Fitting a small helical binder to CsrA

How can one small protein complement a surface where oily side chains, charged groups and bare backbone lie side by side? Nonpolar groups tend to favor burial, while polar groups give up water at a cost unless they find a partner. That is the problem posed by this site on the translational regulator CsrA from Alphaproteobacteria. Every structure and outcome described here is computed, and none has been confirmed by experiment.

The target sequence is: MILAVKKVYMLYLVRKPEESIIINNNIEIKVIEITRKHVKLGLSFPNSCSVLRKEVYDRMQKENLEALVAFDVEQDDSNDDKVK

The starting design, a minibinder of 81 residues, is: PSEEELKEMVLDVFRAQIRELIEINKKDIGPEGKAAARALFLKTISAKMLFYGGKISNEEAIALAESNARQIEEIKKKFIN

The two are predicted to dock like this:
Amino acid sequence: MILAVKKVYMLYLVRKPEESIIINNNIEIKVIEITRKHVKLGLSFPNSCSVLRKEVYDRMQKENLEALVAFDVEQDDSNDDKVK
Amino acid sequence: PSEEELKEMVLDVFRAQIRELIEINKKDIGPEGKAAARALFLKTISAKMLFYGGKISNEEAIALAESNARQIEEIKKKFIN
């Protein structure tokens, strides 16, 4: 596996309510409403895309990693040889 | 139950199935048993991911959980006496 130094591109855009951005020609993010404490976003995307709140994504990734590690962990040397 | 509550209930079922498959894989079930447990474990992880991502409906997820439950019982029958 090659560890690549990947350049992160930063693009800053300013959008008003009802204005949009397009990503990869097939994902639209629209600003629906801006309030003092919140922004409401509308998203349009194909079935091949998943969209999650960041904290939900982080929880899912942590759970999946923990499960994969637990599944692949071999038993201690004190376990019956036949268990493996 | 609310839509959010139903979603958490379905996720908890998948989580319980994942935990059960981890325990089954620790048992003396031979290479065929371990391969079956691993395949179903990965399938169940994938189903949970699809459900988290909104790719499958609550009804589709419940059907997958029921199918997974039957397959878990088949693995236990075939490989754990």
């Amino acid at each position: 596996m090659i560890l690549a130094v990947k350049k992160v591109y930063m693009l800053y855009l300013v959008r008003k309510p009802e204005e949009s951005i397009i990503i990869n020609n097939n994902i639209e993010i629209k600003v629906i409403e801006i309030t003092r404490k919140h922004v409401k976003l509308g998203l349009s995307f194909p079935n091949s895309c998943s969209v999650l709140r960041k904290e939900v994504y982080d929880r899912m990734q942590k759970e999946n990693l923990e499960a994969l590690v637990a599944f692949d962990v071999e038993q201690d040397d004190s376990n019956d040889d036949k268990v493996k | 139950p609310s839509e959010e509550e139903l979603k958490e209930m379905v996720l908890d079922v998948f989580r319980a199935q994942i935990r059960e498959l981890i325990e089954i894989n620790k048992k003396d079930i031979g290479p065929e048993g371990k391969a079956a447990a691993r395949a179903l474990f990965l399938k169940t992880i994938s189903a949970k991911m699809l459900f988290y991502g909104g790719k499958i409906s609550n009804e589709e997820a419940i059907a997958l959980a029921e199918s997974n439950a039957r397959q878990i019982e088949e693995i236990k029958k075939k490989f754990i006496n």

The binder's first two helices lie against a helical stretch of the target running from Val56 to Phe71, and a binder loop meets the target loop around Asn47. Each variant is made from, and compared with, the best design so far, called the incumbent.

After the R15Y/I45S changes, does predicted binding go down? Yes, it goes down. In the starting design, Arg15 on the binder's first helix forms a salt bridge with the target's Glu63, despite the like charge of the target's Arg59 nearby. Ile45 on the second helix only grazes the target's Asn64 and Ala67. Losing the charge pair may be the cause, but the variant has no reliable pose and the two changes cannot be separated. Neither is kept.

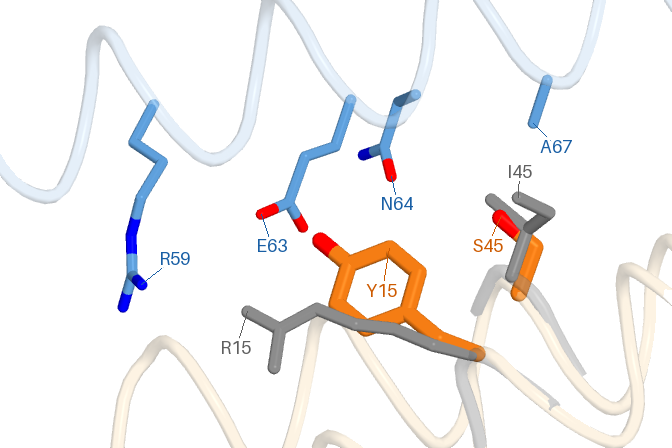
R15Y/I45S laid onto the earlier design's pose, with old side chains in gray, new ones in orange, and the target's Arg59, Glu63, Asn64 and Ala67 in blue. In every panel, a dashed line is a polar contact in that particular model; the text goes by what most predictions agree on, which may be fewer bonds.

Would E8F/K48M bind any differently from the incumbent? Yes, it is predicted to bind more weakly. The binder's Glu8 pairs with the target's Arg59, while its Lys48 pairs with the target's Glu63 and hydrogen-bonds to Asn64. Nonpolar replacements can do none of this, so removing both charges at once plausibly explains the loss, although the new arrangement is uncertain. The starting design stays.

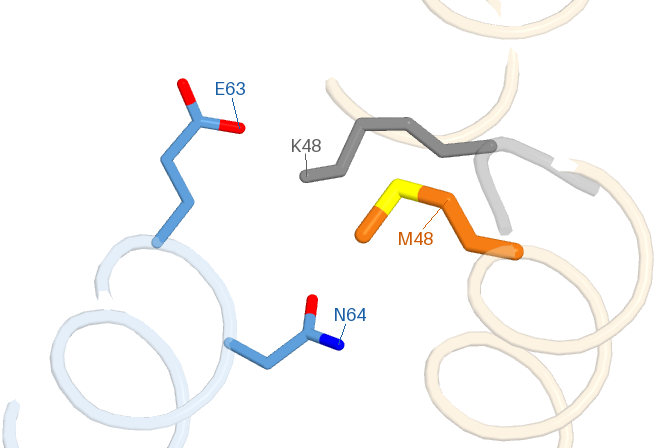
K48M beside the target's Glu63 and Asn64.

Does R38K/K48M improve or worsen modelled binding? Neither; it looks neutral. At binder position 38, lysine rests against the target's Phe71 as arginine does, but lacks the salt bridge to Asp72. The binder's Met48 gives up the polar links of Lys48 and merely brushes the target's Asn64. Those links seem dispensable in this combination, though one change could be masking the other. The pair is not carried forward.

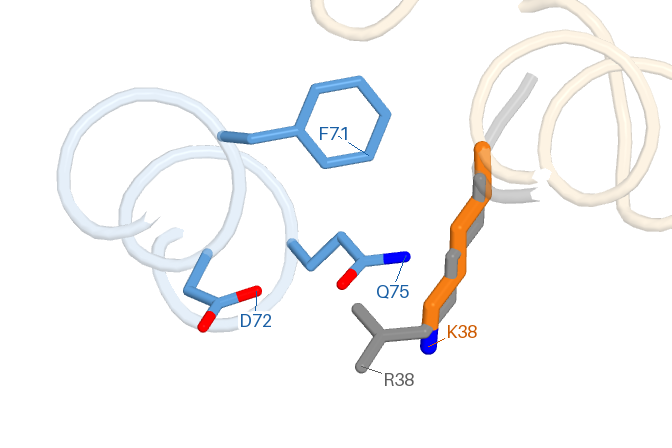
R38K with the target's Phe71, Asp72 and Gln75.

What is the verdict on F41W? Unfavorable: predicted binding is weaker. Phe41, on the binder's second helix, nestles against a nonpolar patch formed by the target's Ala67, Leu68 and Phe71. Tryptophan is also aromatic, but it is larger and carries a polar NH. The variant cannot be placed with confidence, so a poor fit is only an inference. Phe41 stays.

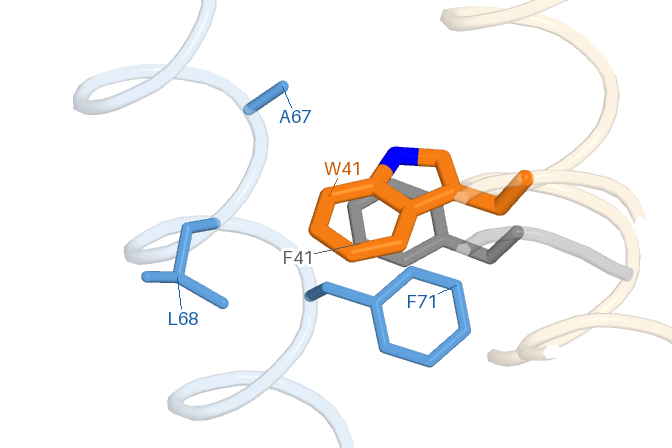
F41W with the target's Ala67, Leu68 and Phe71.

Is the N25D/A37Q variant predicted to bind more strongly? No, it appears to bind more weakly. Asn25 on the binder's first helix lies against the target's Phe71 and hydrogen-bonds to its backbone, while Ala37 on the second helix just reaches the same residue. Aspartate lacks the amide's hydrogen-bond donor, and glutamine needs more room than alanine. With no dependable pose to inspect, either could be responsible, and both are dropped.

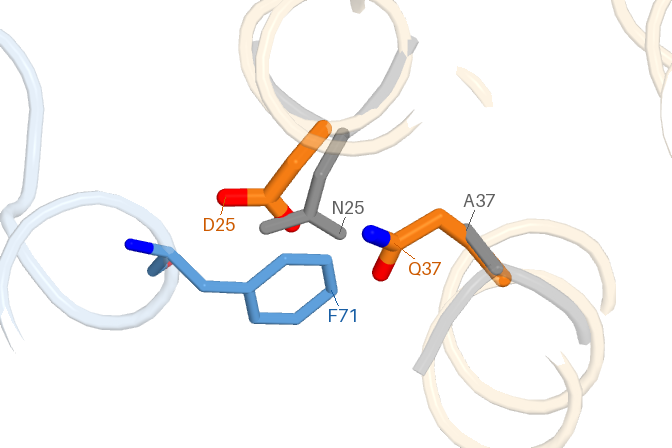
N25D/A37Q laid onto the earlier design's pose, near the target's Phe71.

After K55N, does computed binding fall? Yes, it falls. The binder's Lys55 extends from a loop to lie along the target's Asn47 and Cys49, hydrogen-bonding to their backbone. A long, flexible side chain ending in an amine suits exposed carbonyl groups. Asparagine may be too short to span the gap, though the variant's geometry is unresolved. Lys55 is retained.

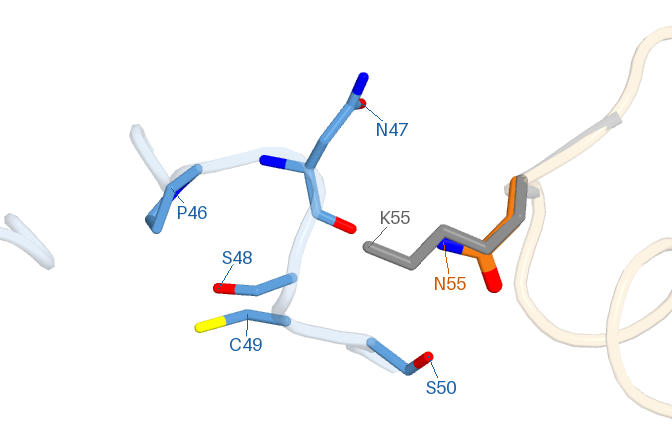
K55N laid onto the earlier design's pose, beside target residues Pro46 through Ser50.

Would R38F alter binding relative to the incumbent? Yes, it is expected to bind more strongly. The binder's Arg38 touches the target's Phe71 and forms a salt bridge with Asp72, whereas Phe38 keeps only the contact with Phe71. One ring against another may be worth more here than a charge pair that competes with water. This variant becomes the incumbent.

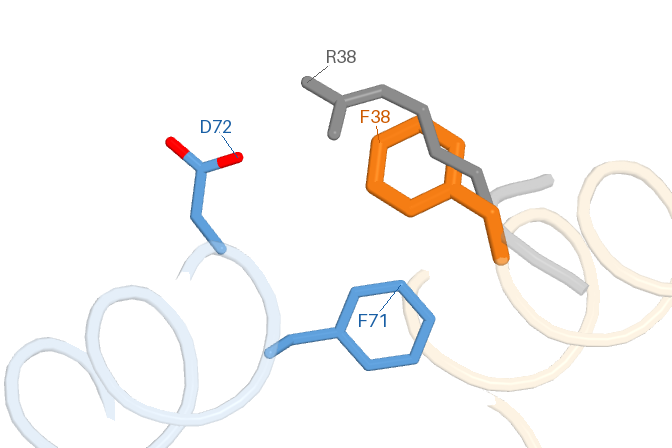
R38F with the target's Phe71 and Asp72.

Does M49N help or hurt predicted binding? It helps. In the incumbent, Met49 on the binder's second helix lies against the target's Met60 and Asn64. Asparagine still touches Met60 and adds a hydrogen bond to Asn64, while the binder's Lys48 loses its own bond to that residue. A short amide may be the better partner for the target's amide, even at the price of some nonpolar surface. M49N joins R38F in the incumbent.

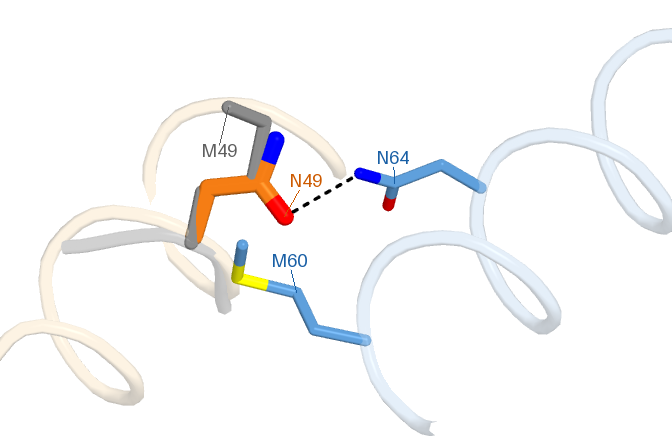
M49N with the target's Met60 and Asn64.

What is the verdict on F38R/G53K? Favorable: modelled binding is stronger. Binder position 38 returns to arginine and still contacts the target's Phe71, this time without a salt bridge to Asp72. At the end of the binder's second helix, Gly53 hardly reaches the target's Leu52, whereas Lys53 lies against the target's Ser50 and Met60. That added contact is a tempting explanation, but G53K is not tested alone, so the gain belongs to the pair. The incumbent now carries Arg38, Asn49 and Lys53.

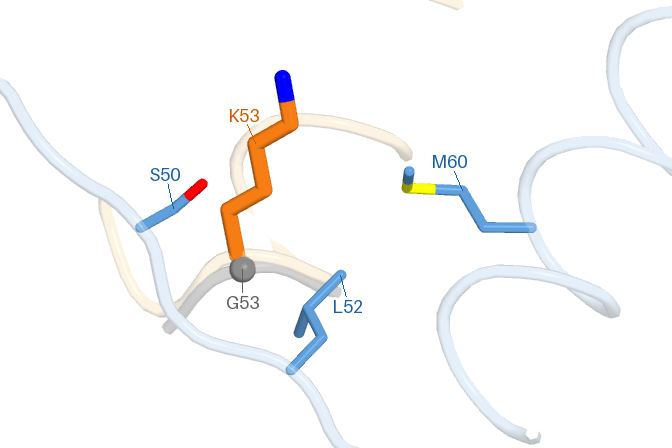
G53K with the target's Ser50, Leu52 and Met60.

Is K48Y predicted to bind more strongly? No, it appears to bind far more weakly. The binder's Lys48 forms a salt bridge with the target's Glu63, which tyrosine cannot reproduce, and the variant yields no trustworthy pose. Lost charge may not be the whole explanation, since methionine is tolerated here in R38K/K48M. The bulky ring may fit poorly, or the salt bridge may matter more in this incumbent. Lys48 stays.

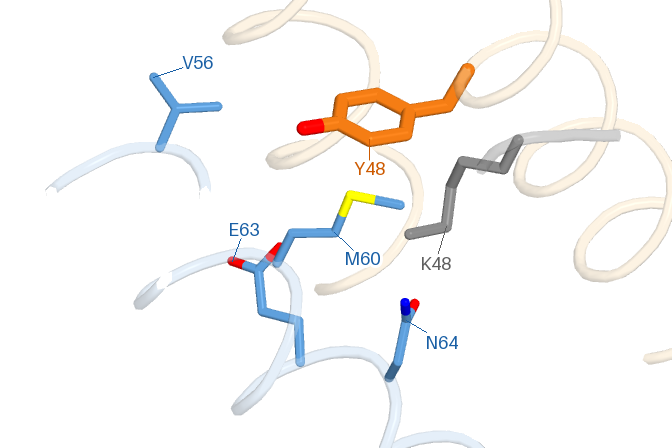
K48Y with the target's Val56, Met60, Glu63 and Asn64.

After L21M/Y52F, does predicted binding go down? Yes, and by a large margin. Binder position 21 only skims the target's Phe71, whether it holds leucine or methionine. The incumbent's Tyr52, on the second helix, sits against the target's Val56, Met60 and Glu63 and hydrogen-bonds to Arg59 and Glu63. Phenylalanine keeps only the contacts with Val56 and Met60. The missing hydroxyl is therefore the likelier cause, although the paired change leaves this unproven. Both changes are set aside.

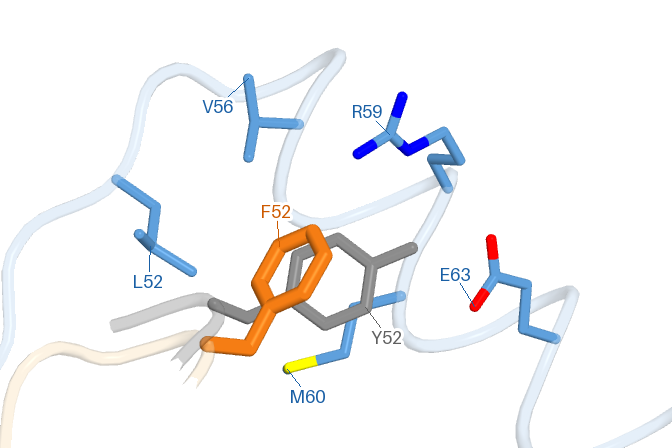
Y52F with the target's Leu52, Val56, Arg59, Met60 and Glu63.

Would E8W bind any differently from the incumbent? No, the prediction is essentially the same. On the binder's first helix, Trp8 makes only glancing contact with the target's Arg59, where Glu8 forms a salt bridge. The binder's Tyr52 also loses its hydrogen bond to Arg59. This suggests that polar links to Arg59 contribute little here, and that any benefit of the tyrosine hydroxyl comes more from the target's Glu63. The incumbent keeps Glu8.

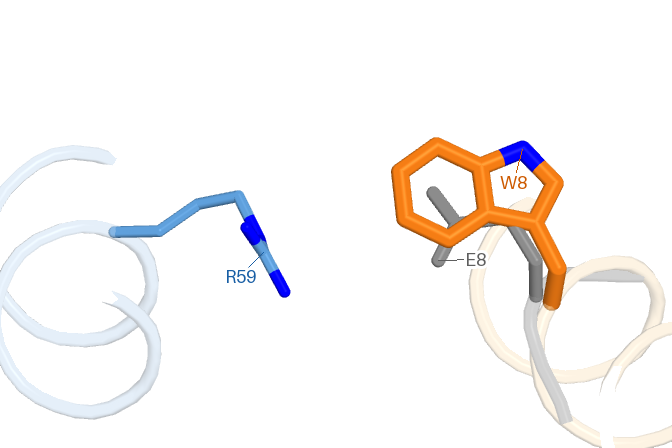
E8W near the target's Arg59, with the old binder laid onto the new pose.

Does R15K improve or worsen computed binding? It worsens it greatly. The binder's Arg15 pairs with the target's Glu63, close to the target's Arg59. Lysine preserves the charge, yet the variant finds no convincing placement. Arginine's longer reach and broad, flat hydrogen-bonding group may be what this position needs, a reading that also fits the loss with R15Y/I45S. Arg15 remains.

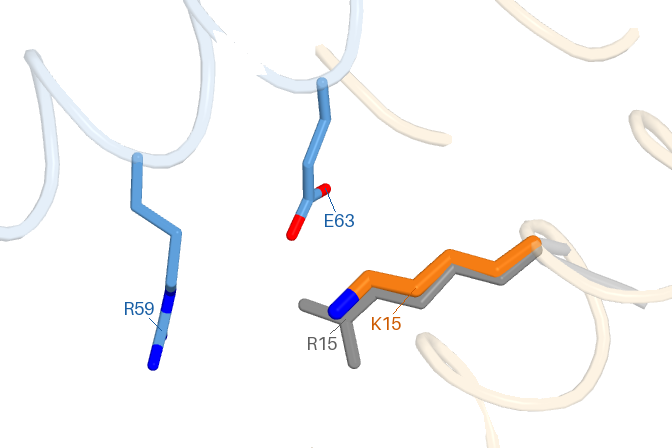
R15K laid onto the earlier design's pose, with the target's Arg59 and Glu63.

What is the verdict on N49Q? Unfavorable: predicted binding is much weaker. The binder's Asn49 touches the target's Met60 and hydrogen-bonds to Asn64, but glutamine, one methylene longer, only grazes Asn64. Its neighbors adjust too. The binder's Lys48 regains a hydrogen bond to the target's Asn64, and Tyr52 gains contact with the target's Leu52 while losing both its bond and its packing with Glu63. The binder's Lys53 also leaves the target's Met60. Extra length seems to unsettle this cluster, consistent with asparagine also outperforming methionine. Asn49 is kept.

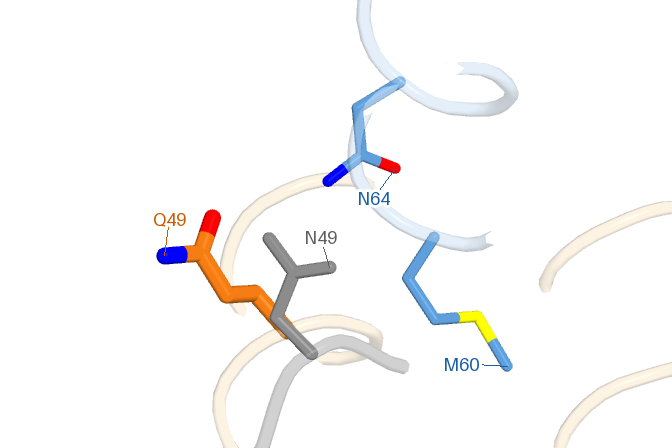
N49Q with the target's Met60 and Asn64.

Is R38A predicted to bind more strongly? No, it appears to bind far more weakly. The binder's Arg38 lies against the target's Phe71, and with alanine the complex cannot be modelled reliably. Arginine, lysine and phenylalanine all reach that ring, whereas a methyl group probably cannot. The position therefore seems to need reach and surface more than charge. Arg38 stays.

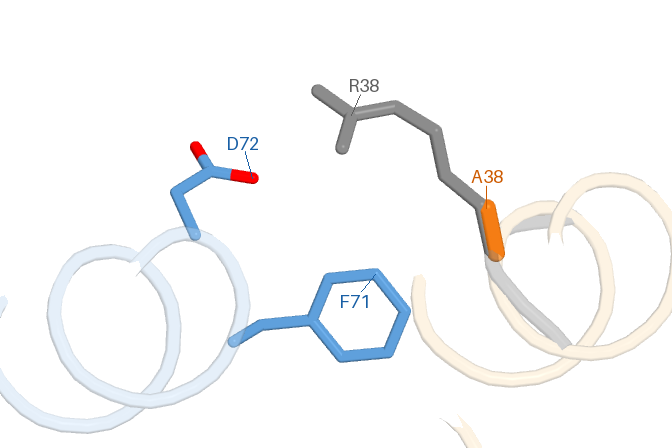
R38A laid onto the earlier design's pose, with the target's Phe71 and Asp72.

After K26T, does modelled binding drop? No, it stays level. Position 26 is on the binder's first helix, and neither lysine nor threonine makes a consistent contact with the target, which probably explains the indifference. The change is not adopted.

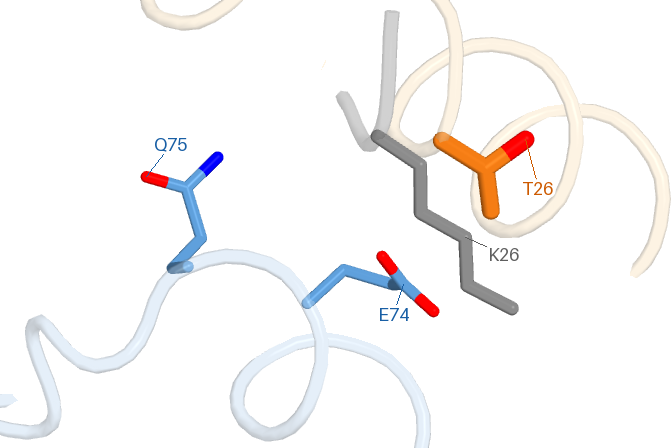
K26T with the target's Glu74 and Gln75.

The best design overall is the incumbent that emerges from F38R/G53K. Because position 38 returns to arginine, it differs from the start only by M49N/G53K. It is predicted to bind far better than the start, and its interface is modelled with confidence.

Its sequence is: PSEEELKEMVLDVFRAQIRELIEINKKDIGPEGKAAARALFLKTISAKNLFYKGKISNEEAIALAESNARQIEEIKKKFIN

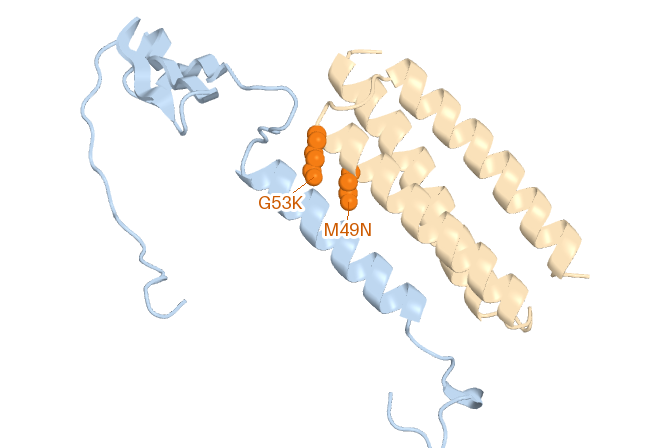
The whole final complex, with the target in pale blue, the binder in pale orange and the side chains changed by M49N/G53K as orange spheres.

What, then, does this target want from a binder? Around the target's Ala67, Leu68, Ala70 and Phe71, the predictions favor a fitted, largely nonpolar cover. The binder supplies it with Ile22, Phe41 and Ile45, together with Asn25 and a long or aromatic side chain at position 38. Around the target's Met60, Glu63 and Asn64, they favor polar groups at the proper distance: the binder's Arg15, Lys48 and Tyr52 for Glu63, and its short Asn49 for Asn64. At the target's loop from Asn47 to Ser50, the favored design offers the long side chains of Lys53 and Lys55.

The predictions argue against trimming binder position 38 to alanine, enlarging Phe41 to tryptophan, putting tyrosine at 48, shortening Lys55 to asparagine and, probably, removing the hydroxyl of Tyr52. Binder positions 8 and 26 appear more forgiving. Chemical resemblance is a poor guide near the target's Glu63 and Asn64, where changes as mild as R15K and N49Q bring large predicted losses.